Editing a nanobody against a DUF2489 protein

The target is a DUF2489 domain-containing protein from Xanthomonadaceae, or possibly one domain of it: MTQHMSHEEYIQSVRTRVVEICSGILDGTFPVLEGCRLLSSLRWEAQVDQSDTDFDTFTAIDSETDALPIGEVRRNWDPEALQALEPEIRSATEWASSLALPACKAVVQRFGA

The starting nanobody, numbered sequentially along its chain: QVQLVESGGGSVQPGESLRLSCQASGRSVSDLSMAWYRQAPGKQRELVARIFTVGIIIYGDSAWGRFTISRDNTRNTVYLQMTSLNVEDTAVYYCNGKAPFRAAPPDSGDYWGRGTQVTVSS

Folding the sequences together gives this model.
Amino acid sequence: MTQHMSHEEYIQSVRTRVVEICSGILDGTFPVLEGCRLLSSLRWEAQVDQSDTDFDTFTAIDSETDALPIGEVRRNWDPEALQALEPEIRSATEWASSLALPACKAVVQRFGA
Amino acid sequence: QVQLVESGGGSVQPGESLRLSCQASGRSVSDLSMAWYRQAPGKQRELVARIFTVGIIIYGDSAWGRFTISRDNTRNTVYLQMTSLNVEDTAVYYCNGKAPFRAAPPDSGDYWGRGTQVTVSS
Repeated sequence: MTQHMSHEEYIQSVRTRVVEICSGILDGTFPVLEGCRLLSSLRWEAQVDQSDTDFDTFTAIDSETDALPIGEVRRNWDPEALQALEPEIRSATEWASSLALPACKAVVQRFGA
Repeated sequence: QVQLVESGGGSVQPGESLRLSCQASGRSVSDLSMAWYRQAPGKQRELVARIFTVGIIIYGDSAWGRFTISRDNTRNTVYLQMTSLNVEDTAVYYCNGKAPFRAAPPDSGDYWGRGTQVTVSS
């Protein structure tokens, strides 16, 4: 928790995190469903335009998968229930990847270049 | 049981327009992520346009700027308005409906129409 970060430093730190998440999705080291959920939540703090189609894609994916237990909320789920849902989560991951990978590439190019 | 039925395909000359329709039954198009895909002979099926349940729209690269997807909830129908058609748009066009993913083992179905042929020839 940073006590002395400037507003501009904070925005840049959020944009750096956005690039890290997108890059992780692209190289397979970050789960795409969790990544889209995080990217959607970071949109405003990163000062992304409300008309940004790449972030619209992340928001749409999150909306279609938001009932699935991914990330930290899995701790609150019965382990046997999580295991039963793995095929659904795998199917959602494959579906989401086909839509998210082009969007992530565009974001990295815009923010990371 | 969910059915998707495409119509409006046919043969046209380059530069012309076509409007495809996909009428759904058994489930509301407002409850599905609706999409158009296309497949030309020898090629992989590719996304043309998708309208998500929340109303967000995305287009595939080949359709951007030329095609428009829309949804009419009262007629339970999704449309694809195609303009400035060229020979590379020749394909079978498929309607797709995808139910949102659910935490309980639900009908999270993936529904496909049988397709409608679009042929653009000079």

Every structure and effect described here is a computed prediction, with no binding measurements behind it.

The first candidate, Phe101Leu/Ser108Val in CDR3, is a much poorer predicted binder. Phe101 makes a backbone-to-backbone hydrogen bond with the target's Glu64 and lies against its Thr65, Leu68, Glu88, Ser91, Ala92 and Trp95, while Ser108 only grazes Glu88. The candidate has no reliable pose, perhaps because leucine cannot cover that broad patch. The starting sequence remains the working design.

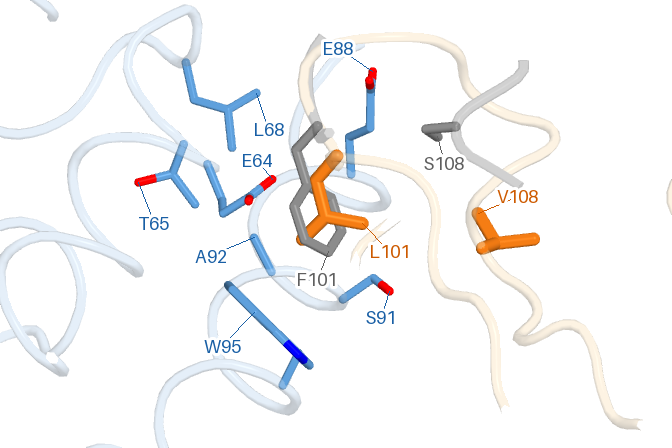
Phe101Leu/Ser108Val near the target's Leu68, Glu88 and Trp95, with old side chains gray, new ones orange and target residues blue. In every panel, a dashed line is a polar contact in that particular model; the text follows the consensus of the predictions, so the two can differ.

Ile58Asn/Pro100Thr is expected to reduce affinity sharply. Ile58 in CDR2 brushes the target's Thr57 and Leu99, and Pro100 in CDR3 brushes Glu64. Such faint contacts do not explain why the candidate lacks a credible pose, and both edits are dropped.

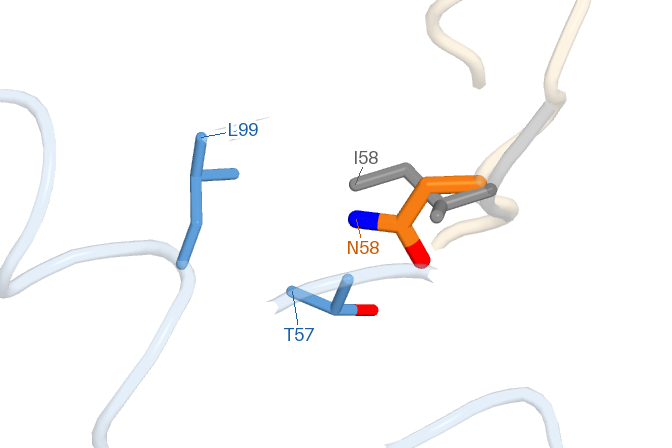
Ile58Asn, overlaid on the earlier pose, beside the target's Thr57 and Leu99.

Thr53Ile/Pro100Lys is predicted to be beneficial. In CDR2, Ile53 gives up threonine's side-chain hydrogen bond to the target's Glu64 but keeps the backbone bond and the packing. Lys100 reaches further than proline did, resting on Glu64, hydrogen-bonding to the Ser63 backbone and forming a salt bridge with Asp66. The binder's Ile56 loses contact with Thr59. A positive charge plausibly suits this acidic stretch, though neither edit is tested alone. Both enter the working design.

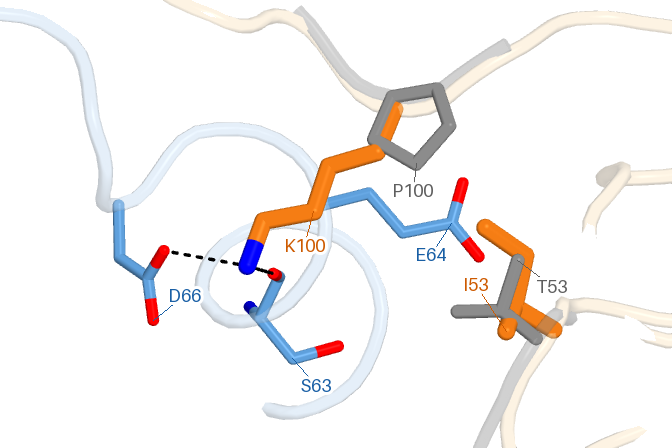
Thr53Ile/Pro100Lys with the target's Ser63, Glu64 and Asp66.

Ser33Lys, in CDR1, gives a far poorer predicted binder. Serine sits in light contact with the target's Glu64 and Trp95. Lysine might seem a natural partner for the glutamate, yet no dependable pose emerges, suggesting too little room for a long side chain. Ser33 stays.

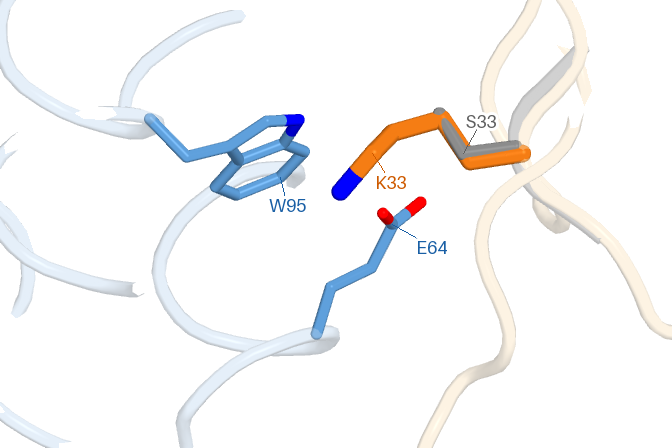
Ser33Lys, overlaid on the earlier pose, near the target's Glu64 and Trp95.

Phe101Trp/Arg102Val is expected to reduce affinity. Tryptophan keeps phenylalanine's contacts and adds none. Val102 only skims the target's Ala67, Leu68, Leu85 and Glu88, without the backbone hydrogen bond that Arg102 made to Glu88, and the binder's Lys100 loses its bond to Ser63. The missing bonds may account for the decline, and the pair is set aside.

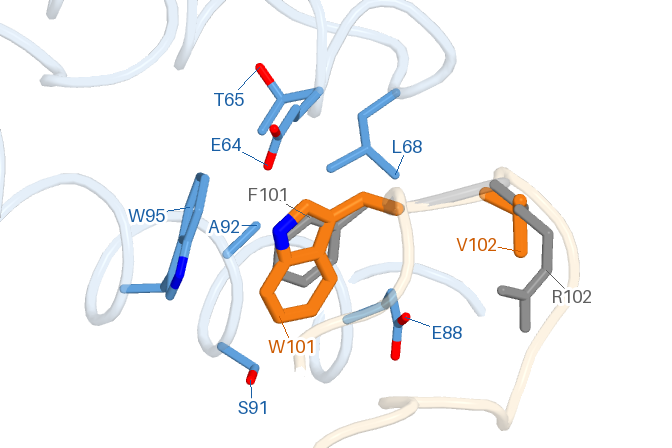
Phe101Trp/Arg102Val with the target's Leu68, Glu88 and Trp95.

The next candidate, Ser33Asp/Ile53Thr, is predicted to be strongly deleterious and cannot be placed with confidence. Both positions border the target's Glu64. Threonine was accommodated at 53 in the starting design, so suspicion falls on aspartate, which brings extra bulk and a like charge near the glutamate. Neither edit is kept.

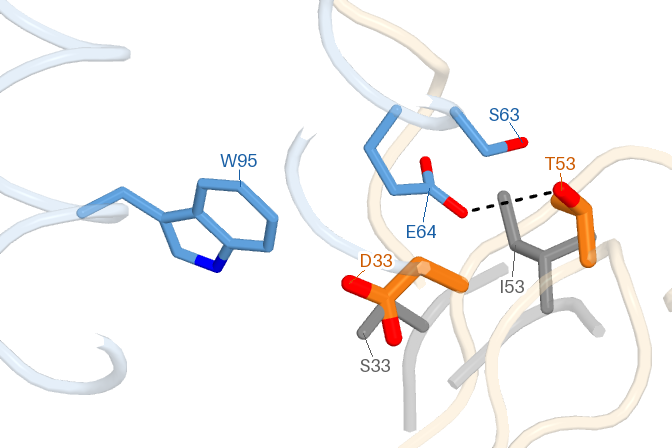
Ser33Asp/Ile53Thr near the target's Ser63, Glu64 and Trp95.

With Phe101Leu/Ala104Thr, predicted affinity falls steeply and no reliable pose remains. Ala104 in CDR3 has only marginal contact with the target's Leu85 and Glu88, so losing the extensively packed ring at 101 is the likelier cause. The working design is unchanged.

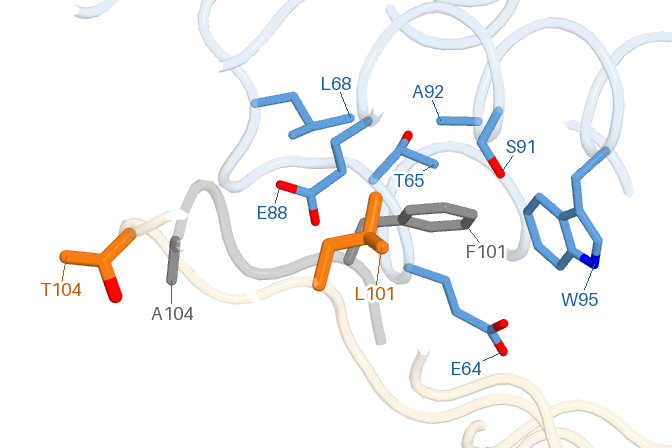
Phe101Leu/Ala104Thr, overlaid on the earlier pose, with the target's Leu68, Glu88 and Trp95.

Val54Ile, in CDR2, is expected to enhance affinity. Valine scarcely reaches the target's Ser63, whereas isoleucine, one carbon larger, settles against both Ala60 and Ser63. The binder's Pro105 also gains contact with Glu88. The extra carbon probably fills a small gap over the target's helix, and Ile54 joins the working design.

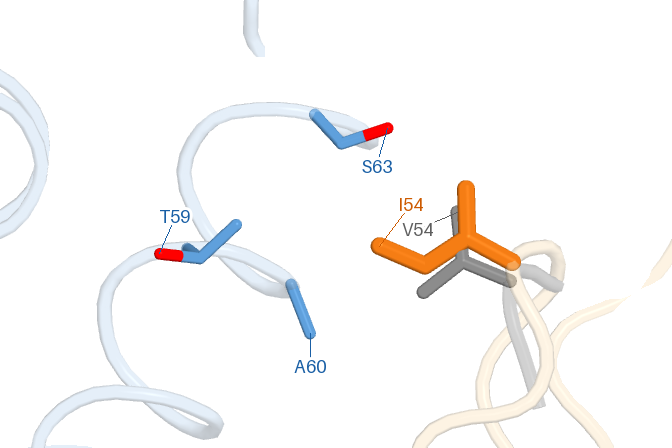
Val54Ile beside the target's Thr59, Ala60 and Ser63.

Ser33Arg/Ala103Ile is a far poorer predicted binder. Locally it looks attractive: Arg33 turns serine's light contacts into a salt bridge with the target's Glu64 and packing on Trp95, while Ile103 in CDR3 adds Trp77 to alanine's contact with Leu85. The binder's Ile56 also regains Thr59. However, its Arg50 and Phe52 both lose Leu99, and Ile53 loses its backbone bond to Glu64. The added bulk seems to displace CDR2, showing how new contacts can cost established ones. Both edits are discarded.

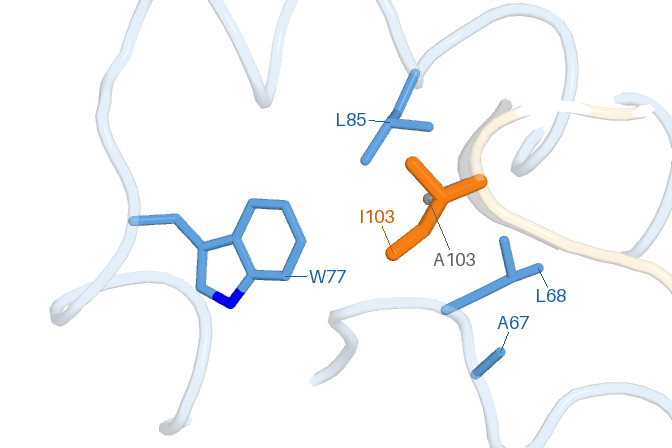
Ala103Ile among the target's Ala67, Leu68, Trp77 and Leu85.

Ile53Thr/Ala103Pro is expected to reduce affinity greatly, and its pose is uncertain. The edits replace residues that rest on the target's Glu64 and Leu85, respectively. Proline restricts the backbone and could distort CDR3, but its effect cannot be separated from the reversion at 53. Ile53 and Ala103 stay.

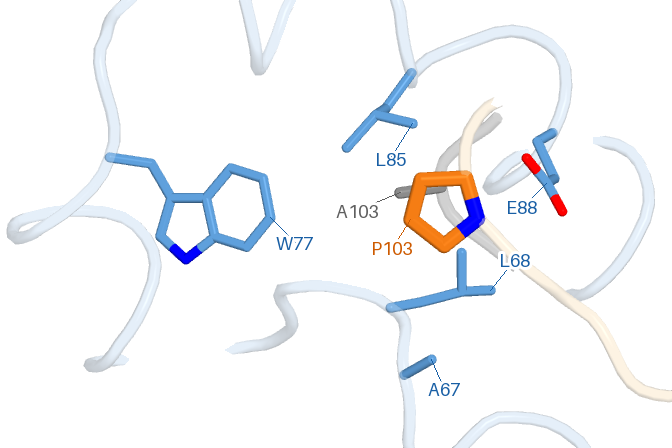
Ala103Pro near the target's Leu68, Trp77, Leu85 and Glu88.

Phe101Arg is predicted to be highly deleterious. Arginine forms a salt bridge with the target's Glu88 and lies against it, but loses phenylalanine's other packing and the backbone bond to Glu64. The binder's Arg102 and Pro105 lose their hold on Glu88 too. One charge pair apparently cannot replace a well-seated ring, so Phe101 is retained.

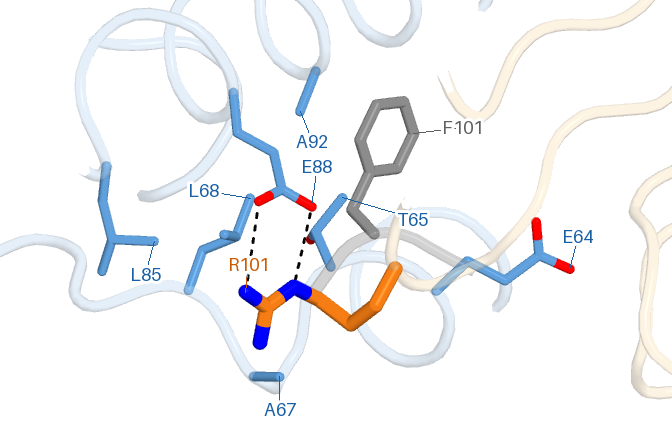
Phe101Arg with the target's Glu64, Leu68 and Glu88.

Phe52Ala/Lys98Trp yields a much poorer predicted binder, with no trustworthy pose. Phe52 in CDR2 spans the target's Ala60, Glu64, Trp95 and Leu99, and Lys98 in CDR3 leans on Trp95. Alanine would leave a hollow and tryptophan could crowd its neighbors; either might be responsible, and neither is adopted.

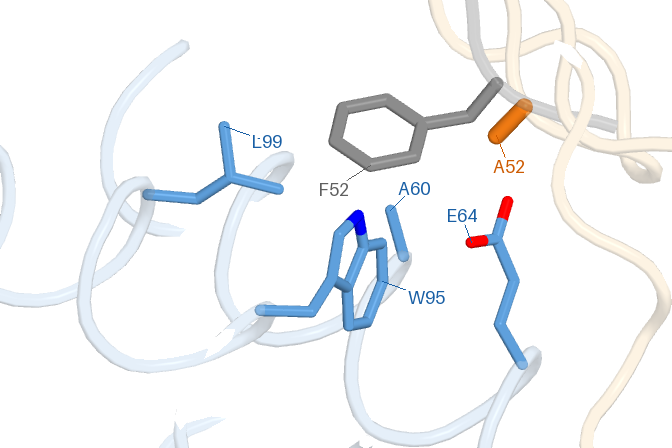
Phe52Ala facing the target's Ala60, Glu64, Trp95 and Leu99.

For Phe101Asp, the expected loss of affinity is large, and the candidate finds no convincing pose. A short, negative side chain is probably a poor match for the nonpolar surface of the target's Leu68, Ala92 and Trp95, especially with Glu64 and Glu88 nearby. The edit is dropped.

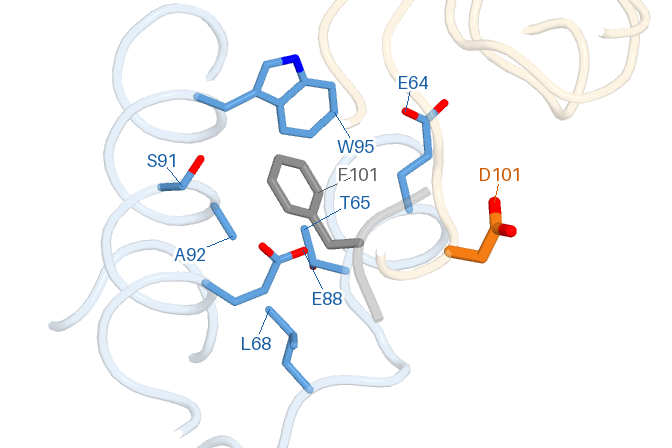
Phe101Asp, overlaid on the earlier pose, near the target's Glu64, Leu68, Glu88 and Trp95.

Phe101Leu on its own is predicted to be severely deleterious, again without a reliable pose. This edit could therefore suffice to explain both earlier pairs that contained it. Being hydrophobic is apparently not enough here: the patch from the target's Leu68 to Trp95 seems to need a broad, flat ring. Phe101 stays.

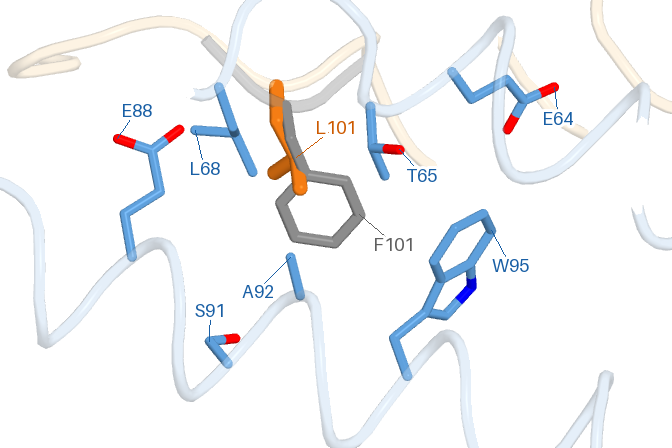
Phe101Leu with the target's Leu68, Ala92 and Trp95.

Ser33Ile/Arg102Tyr is expected to reduce affinity markedly and is not carried forward. It enlarges the small residue beside the target's Glu64 and Trp95 and replaces the arginine whose backbone bonds to Glu88. With no credible pose the cause is unclear, though crowding would fit the other edits at 33.

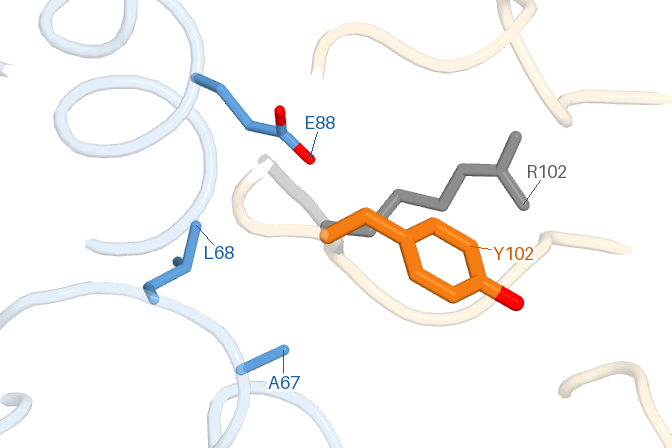
Arg102Tyr near the target's Ala67, Leu68 and Glu88.

Lys98Arg/Pro106Val, in CDR3, is a better predicted binder. Arg98 rests on the target's Trp95 as lysine did. Val106 grazes Glu88, where proline had no steady contact, while the binder's Pro105 loses its contact there. Arginine's flat, charged end may suit the tryptophan ring, but the contacts do not clearly explain the gain. Both edits enter the working design.

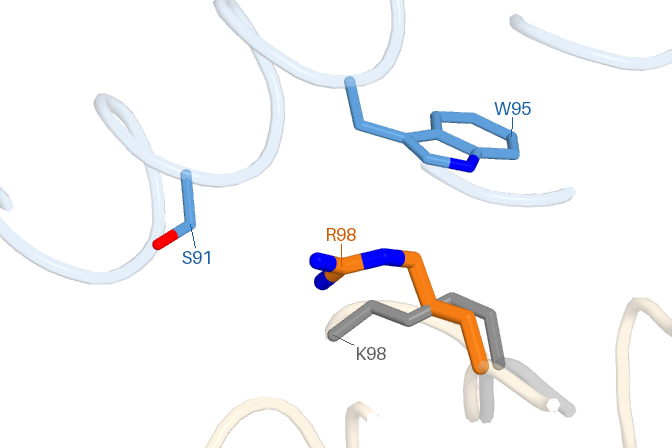
Lys98Arg beside the target's Ser91 and Trp95.

The best design overall carries Thr53Ile/Val54Ile/Lys98Arg/Pro100Lys/Pro106Val. It is a far better predicted binder than the start, with a confidently modelled interface: QVQLVESGGGSVQPGESLRLSCQASGRSVSDLSMAWYRQAPGKQRELVARIFIIGIIIYGDSAWGRFTISRDNTRNTVYLQMTSLNVEDTAVYYCNGRAKFRAAPVDSGDYWGRGTQVTVSS

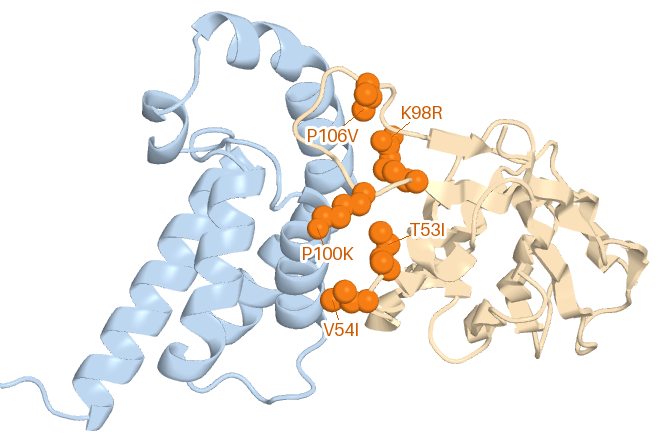
The final complex, with the target pale blue, the binder pale orange and side chains that differ from the start as orange spheres.

Against this target, the predictions favor an interface built on two binder phenylalanines. Phe101 covers the patch around the target's Leu68, Ala92 and Trp95, while Phe52 spans Ala60, Glu64, Trp95 and Leu99. Around them, the favored binder has isoleucines at 53, 54 and 56 along the target's helix from Asp56 to Glu64, arginines at 50 and 98 against Leu99 and Trp95, and a positive Lys100 reaching Asp66. Backbone hydrogen bonds from binder positions 53 and 101 to Glu64, and from Arg102 to Glu88, are worth preserving. So is the small Ser33, which hydrogen-bonds to Glu64 in the final model.

The predictions disfavor aliphatic or charged residues at 101, larger side chains at 33 and, on the evidence of paired edits only, shrinking Phe52 or replacing Arg102 or Ala103. Even on this acidic surface, a new salt bridge appears worthwhile only when the existing packing and backbone bonds largely survive.